The nanobody (VHH) covered a largely helical surface of its target, the insertion element IS150 protein InsJ-like helix-turn-helix domain-containing protein from Bacillales. This surface combined a hydrophobic patch, a loop and several basic side chains.

Target sequence: MGRKQTYSVEIKLQAVELYLSGEMGRYRRVAGKFNVDASQIVRWVRAYKQEGIDGLKEKRGLVGRKPKNPSDQEKIKRLEAEVAYLKKLLEAEKER

Starting binder: QVQLVESGGGLVQPGGSLRLSCAASGFTSVPDYMGWYRQAPGKQRELVARFTLLGTTTYADSVKGRFTISGDNAKNTVYLQMNSLKPEDTAVYYCNARVDDDDDDDVYYLYWGQGTQVTVSS

Residues are numbered sequentially along each chain, without an antibody numbering scheme. All structures and binding outcomes described here were computed, not measured.

Initially, the binder's CDR2 lay against target V16, E17, L20, S21 and Y48, while acidic residues in CDR1 and CDR3 paired with target K49 and R46. Each step was compared with the reference, the best design up to that point.

## Step 1: Positions 50, 102 and 103

R50->G + D102->S + D103->E ranked far lower than the starting design. Binder R50 in CDR2 had hydrogen-bonded to the backbone of target S21, whereas the two CDR3 aspartates only grazed target R46. Glycine cannot supply that side-chain bond, a plausible cost, but the variant had no reliable pose in which to examine it.

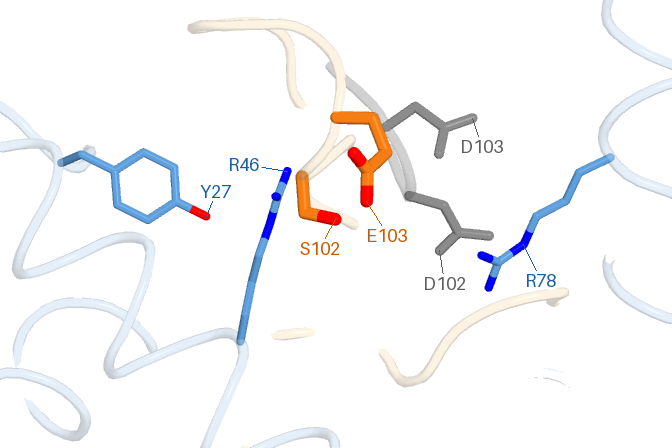
D102->S + D103->E laid onto the earlier pose near target Y27, R46 and R78, with old side chains gray, new ones orange and target residues blue. Here and below, any dashes link polar atoms that lie close in one sampled model; the discussion ignores those that don't recur across predictions.

## Step 2: Positions 53, 54 and 107

Computed binding fell sharply with L53->Y + L54->P + V107->Y, and no dependable pose emerged. The two CDR2 leucines had together covered target V16, E17, L20, Y48 and K49; binder V107 had scarcely reached target R26. A bulky ring and a backbone-restricting proline may have disrupted the hydrophobic tip of CDR2, although their effects were not separated.

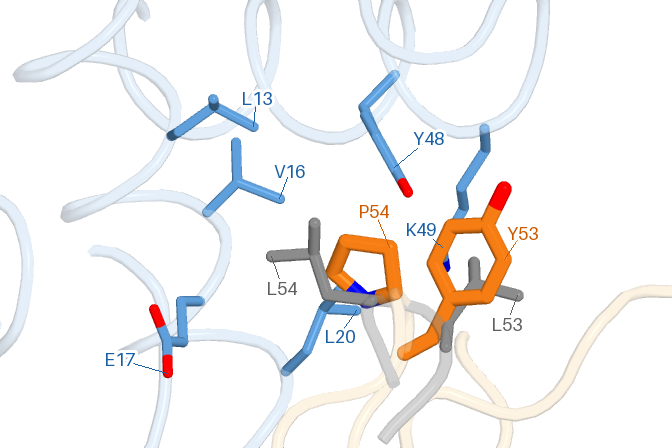
L53->Y + L54->P laid onto the earlier pose beside target V16, L20, Y48 and K49.

## Step 3: Position 103

D103->S left predicted affinity about the same and was not kept. Serine, like aspartate, only brushed target R46, so this CDR3 charge appeared dispensable. Binder F51 gained a contact with target L90, without evident benefit. The result also made D103 a less likely source of the loss in step 1.

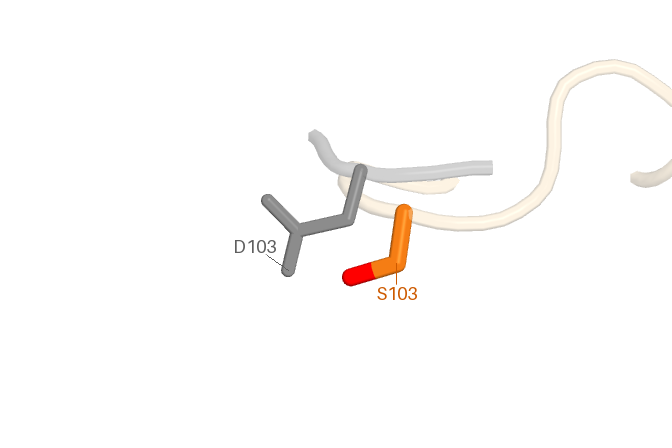
D103->S with the old binder laid onto the new pose and no target residue close enough to be drawn.

## Step 4: Positions 32 and 58

D32->S + T58->S was predicted to impair binding severely. Binder D32 in CDR1 had rested on target L20 and formed a salt bridge with K49, while binder T58 had hydrogen-bonded to target E23. Serine might be too short to serve at position 32, but the variant's placement was uncertain and either change could have been responsible.

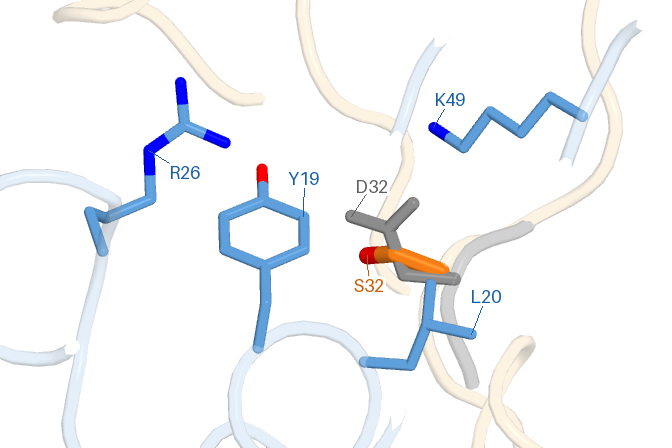
D32->S laid onto the earlier pose near target Y19, L20 and K49.

## Step 5: Positions 33 and 54

The variant Y33->N + L54->F ranked lower. Binder Y33 had lain over target S21 and G22, and binder L54 against the hydrophobic patch. Asparagine offers less packing surface than tyrosine, and a rigid phenyl ring may fit the patch poorly. With no trustworthy pose, both explanations remained tentative.

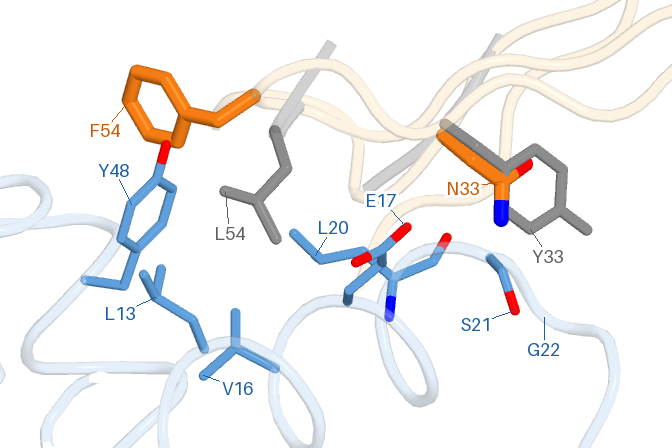
Y33->N + L54->F laid onto the earlier pose near target V16, L20, S21, G22 and Y48.

## Step 6: Position 54

Predicted affinity increased with L54->M, which became the reference. Methionine kept leucine's contacts with target V16, E17, L20 and Y48 and also reached L13. The pose shifted, and binder L53 lost contact with target Y48. The longer, flexible, unbranched side chain probably followed the hydrophobic surface further than leucine could.

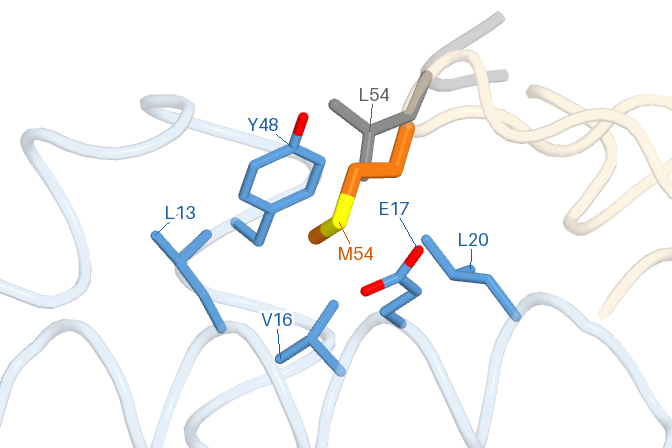
L54->M among target L13, V16, E17, L20 and Y48, with the old binder laid onto the new pose.

## Step 7: Positions 53, 102 and 108

With L53->V + D102->L + Y108->L, computed binding went down steeply. In the reference, binder L53 contacted target L20 and K49, Y108 lay against target R26, and D102 was marginal to the interface. Shortening L53 or removing an aromatic partner for arginine could each have mattered, but no convincing pose was available to distinguish them.

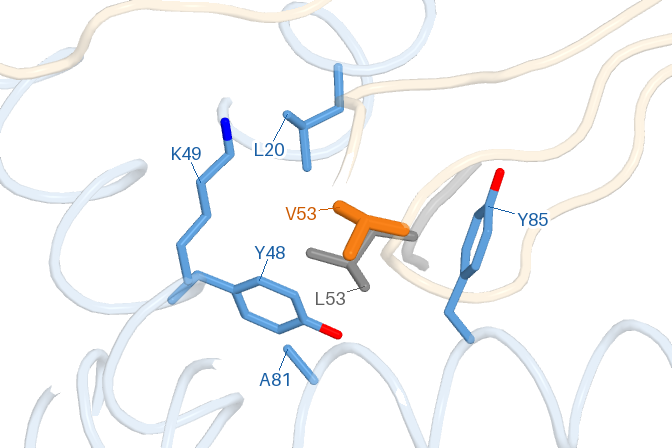
L53->V with target L20, Y48 and K49.

## Step 8: Positions 31 and 32

P31->I + D32->N was predicted to improve binding, and both CDR1 changes were carried forward. Position 31 had no persistent target contact with either side chain. Binder N32 still rested on target L20, but a neutral hydrogen bond to K49 replaced the salt bridge.

In the shifted pose, binder L53 regained target Y48, D105 gained packing against target Y27, and R98 moved its hydrogen bond from the backbone of target Y19 to the side chain. An amide may be easier than a carboxylate to bury beside L20, although removing the proline could also have relaxed the loop.

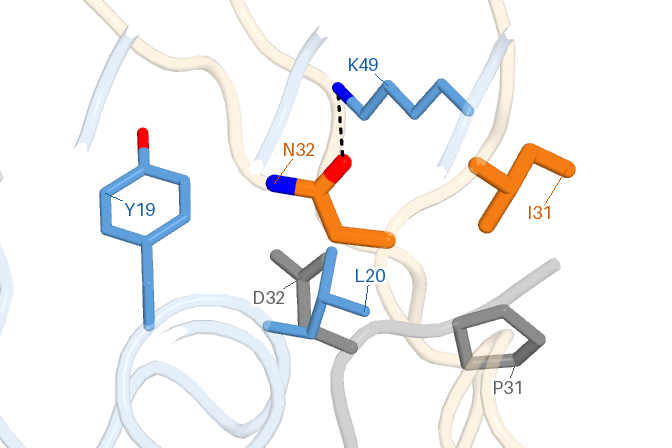
P31->I + D32->N with target Y19, L20 and K49.

## Step 9: Positions 30, 54 and 57

Predicted affinity decreased greatly with V30->D + M54->V + T57->E. The pose moved, and binder V54 retained target L13, E17 and Y48 but lost V16 and L20. Binder D30 hardly met target K49, against which valine had packed, despite its complementary charge. Position 57 stayed off the interface. Reduced nonpolar packing at 30 and 54 was a likely cause.

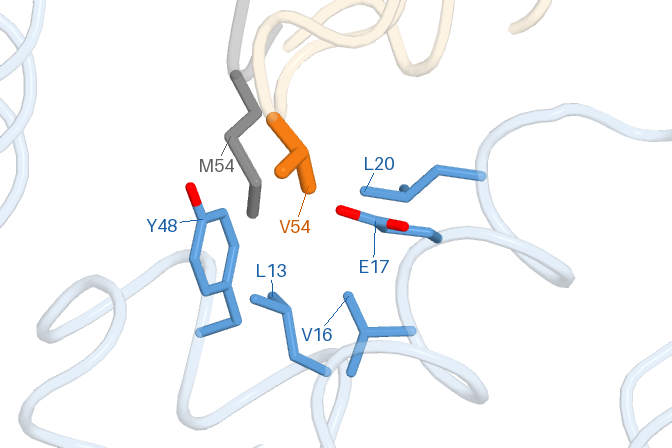
M54->V near target L13, V16, E17, L20 and Y48, with the old binder laid onto the new pose.

## Step 10: Positions 30, 33 and 54

V30->L + Y33->F + M54->L ranked much lower. Binder L30 still contacted target K49, and F33 still covered target S21 and G22, but L54 fell short of target L13, consistent with step 6. As the pose shifted, binder D100 lost a hydrogen bond to target Y27, while T52 gained packing and a hydrogen bond with target E17. The return to leucine probably contributed, though it may not explain the whole decline.

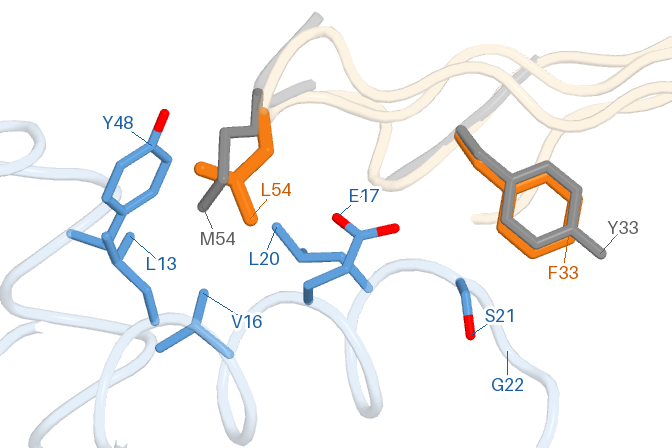
Y33->F + M54->L near target L13, L20, S21, G22 and Y48, with the old binder laid onto the new pose.

## Step 11: Positions 52, 56 and 105

A large drop in computed binding followed T52->W + T56->I + D105->F, leaving the pose unresolved. Binder T52 had sat against target L20 and S21, and T56 had hydrogen-bonded to target E17. Binder D105 had contacted target Y27 and V42 and paired with R46. Either new aromatic ring could have crowded a site previously filled by a small residue.

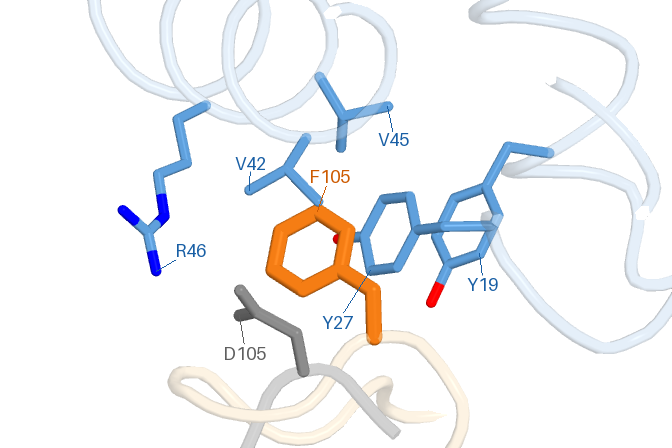
D105->F laid onto the earlier pose near target Y27, V42, V45 and R46.

## Step 12: Position 105

D105->E ranked about level with the reference and was not retained. In an adjusted pose, the longer CDR3 side chain still lay against target Y27 and V42 but no longer formed the salt bridge with R46. That ion pair therefore seemed to contribute little.

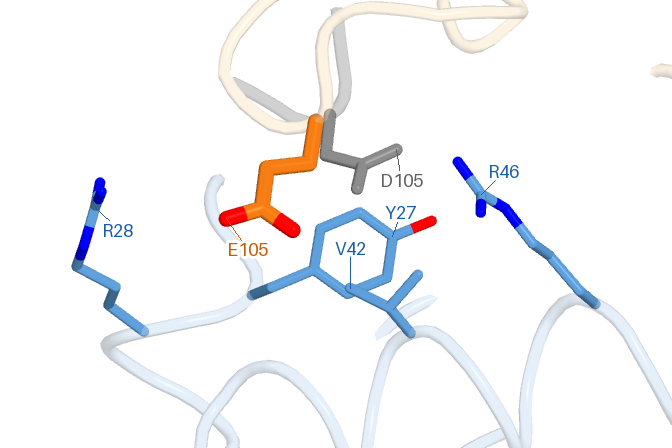
D105->E with target Y27, R28, V42 and R46.

## Step 13: Position 105, charge reversal

Computed binding was essentially unchanged by D105->K, so the reference stood. The pose shifted, and lysine preserved the packing on target Y27 and V42 while losing the R46 salt bridge and approaching the like-charged R28. Tolerance of either charge suggested that packing mattered more here than electrostatics.

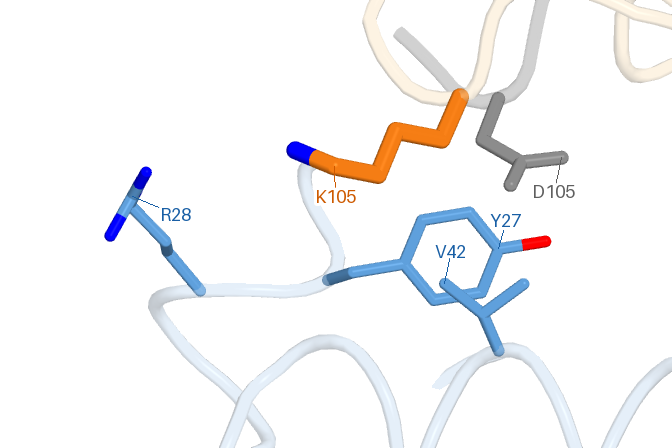
D105->K near target Y27, R28 and V42, with the old binder laid onto the new pose.

## Step 14: Positions 56, 57 and 105

T56->I + T57->I + D105->P ranked higher and became the reference. Binder I56 kept its packing on target E17 but gave up the hydrogen bond, and I57 made no lasting target contact. P105 lay against target Y27 and V42 without the salt bridge.

The pose rearranged: binder T52 now hydrogen-bonded to target E17, and R50 gained packing and a salt bridge with target E23, while binder L53 and M54 left target L20. Proline may have stiffened CDR3, but no single change could be credited. The presence of I56 here suggested that the aromatic changes were the likelier problem in step 11.

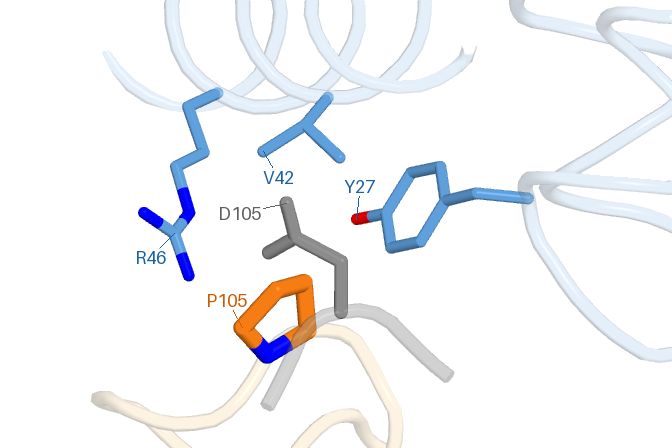
D105->P with target Y27, V42 and R46.

## Step 15: Positions 51 and 55

F51->S + G55->L was predicted to impair binding greatly and gave no credible pose. Neither CDR2 residue had been in steady contact with the target, so lost contacts did not explain the result. F51 may support the loop from within, and G55 may permit a turn that leucine disfavors.

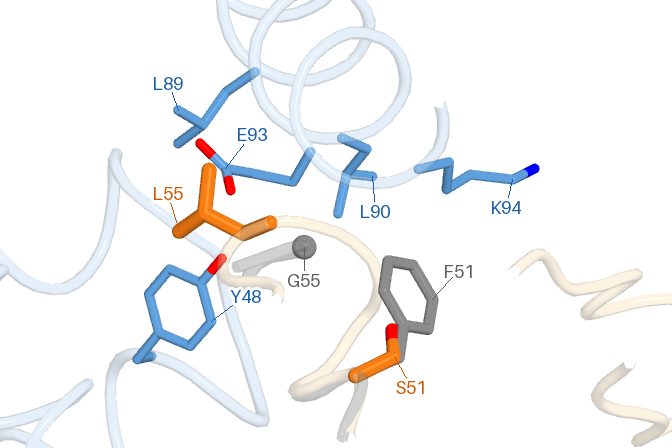
F51->S + G55->L laid onto the earlier pose near target Y48, L89, L90 and E93.

## Step 16: Position 32

Reverting N32->D alone decreased predicted affinity. Aspartate kept the contact with target L20 and restored the salt bridge to K49. In the altered pose, binder L53 and M54 regained target L20, and R98 bonded to the backbone of target Y19. These added contacts did not account for the decline, which supported a preference for the neutral amide, perhaps because a charge is costly to desolvate here.

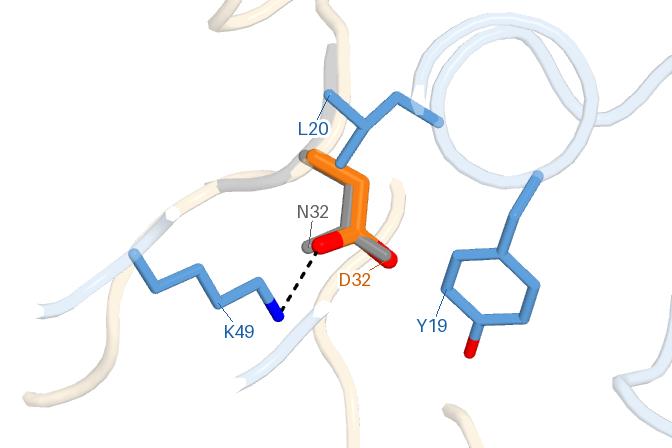
N32->D near target Y19, L20 and K49, with the old binder laid onto the new pose.

## Step 17: Position 57

I57->R made no appreciable difference to computed binding and was not adopted. Neither side chain engaged the target consistently, although the pose shifted and binder L53 recovered contact with target L20. Position 57 probably faced solvent, accepting a charged residue as readily as a hydrophobic one.

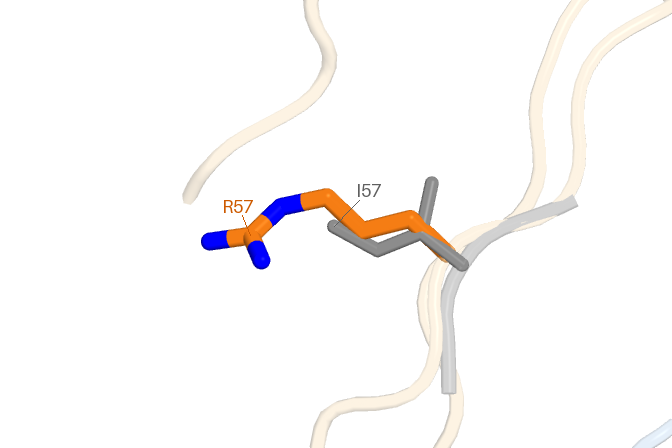
I57->R with the old binder laid onto the new pose and no target residue near enough to be drawn.

## Step 18: Positions 32 and 54

N32->D + M54->A ranked far lower. Binder D32 again paired with target K49, while A54 kept only target Y48, losing L13, V16 and E17. The pose changed: binder T52 left target E17 and R50 lost its packing on target E23, although L53 and R98 regained the contacts seen in step 16. The decline exceeded that for N32->D alone, implicating the loss of methionine's packing.

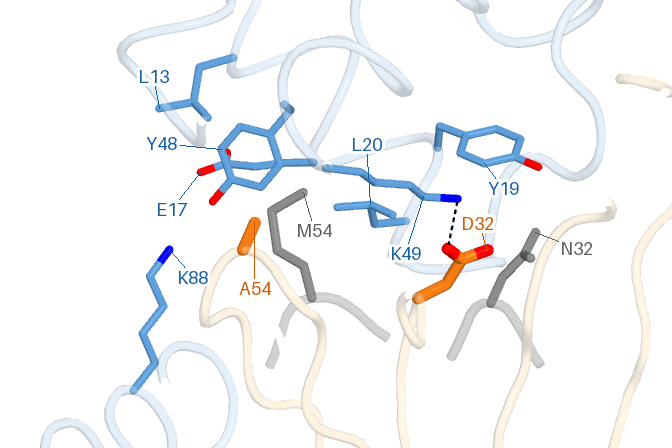
N32->D + M54->A with target L13, E17, L20, Y48 and K49.

## Final design and target preferences

The best design was that of step 14, carrying P31->I + D32->N + L54->M + T56->I + T57->I + D105->P. It ranked far higher than the start, and its interface was predicted with confidence.

Final binder: QVQLVESGGGLVQPGGSLRLSCAASGFTSVINYMGWYRQAPGKQRELVARFTLMGIITYADSVKGRFTISGDNAKNTVYLQMNSLKPEDTAVYYCNARVDDDDDPDVYYLYWGQGTQVTVSS

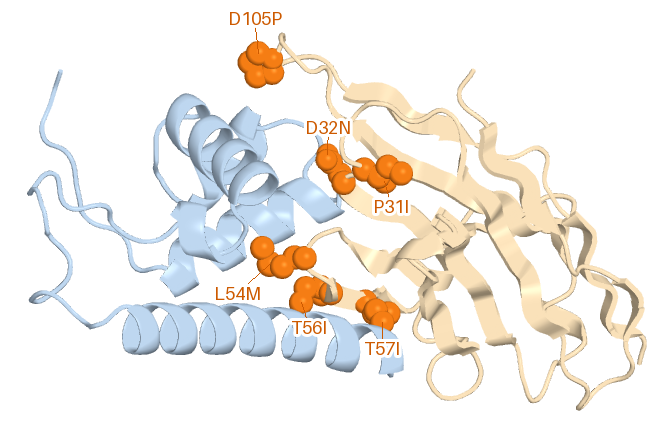
The whole final complex, with the target pale blue, the binder pale orange and side chains that differ from the start shown as orange spheres.

The predictions favored a long, flexible hydrophobic side chain at binder position 54, with methionine spanning target L13, V16, E17 and Y48. At position 32, they favored neutral asparagine over aspartate beside target L20 and K49. These were the preferences best supported by single changes.

Around them, binder V30 packed against target K49, Y33 against S21, L53 against Y48 and I56 against E17. Polar anchors came from binder R50 with target S21 and E23, T52 with target E17, and D100 with target Y19, Y27 and K49, although none was tested alone. Position 105 appeared to need modest packing on target Y27 and V42 rather than a particular charge, and positions 57 and 103 tolerated the single changes tried.

The predictions argued against shortening residue 54 or assuming that a salt bridge to the target's basic residues would help. Less directly, since the evidence came from combined changes, they disfavored large rings at 52 to 54 or 105, and replacement of R50, Y33, F51 or G55.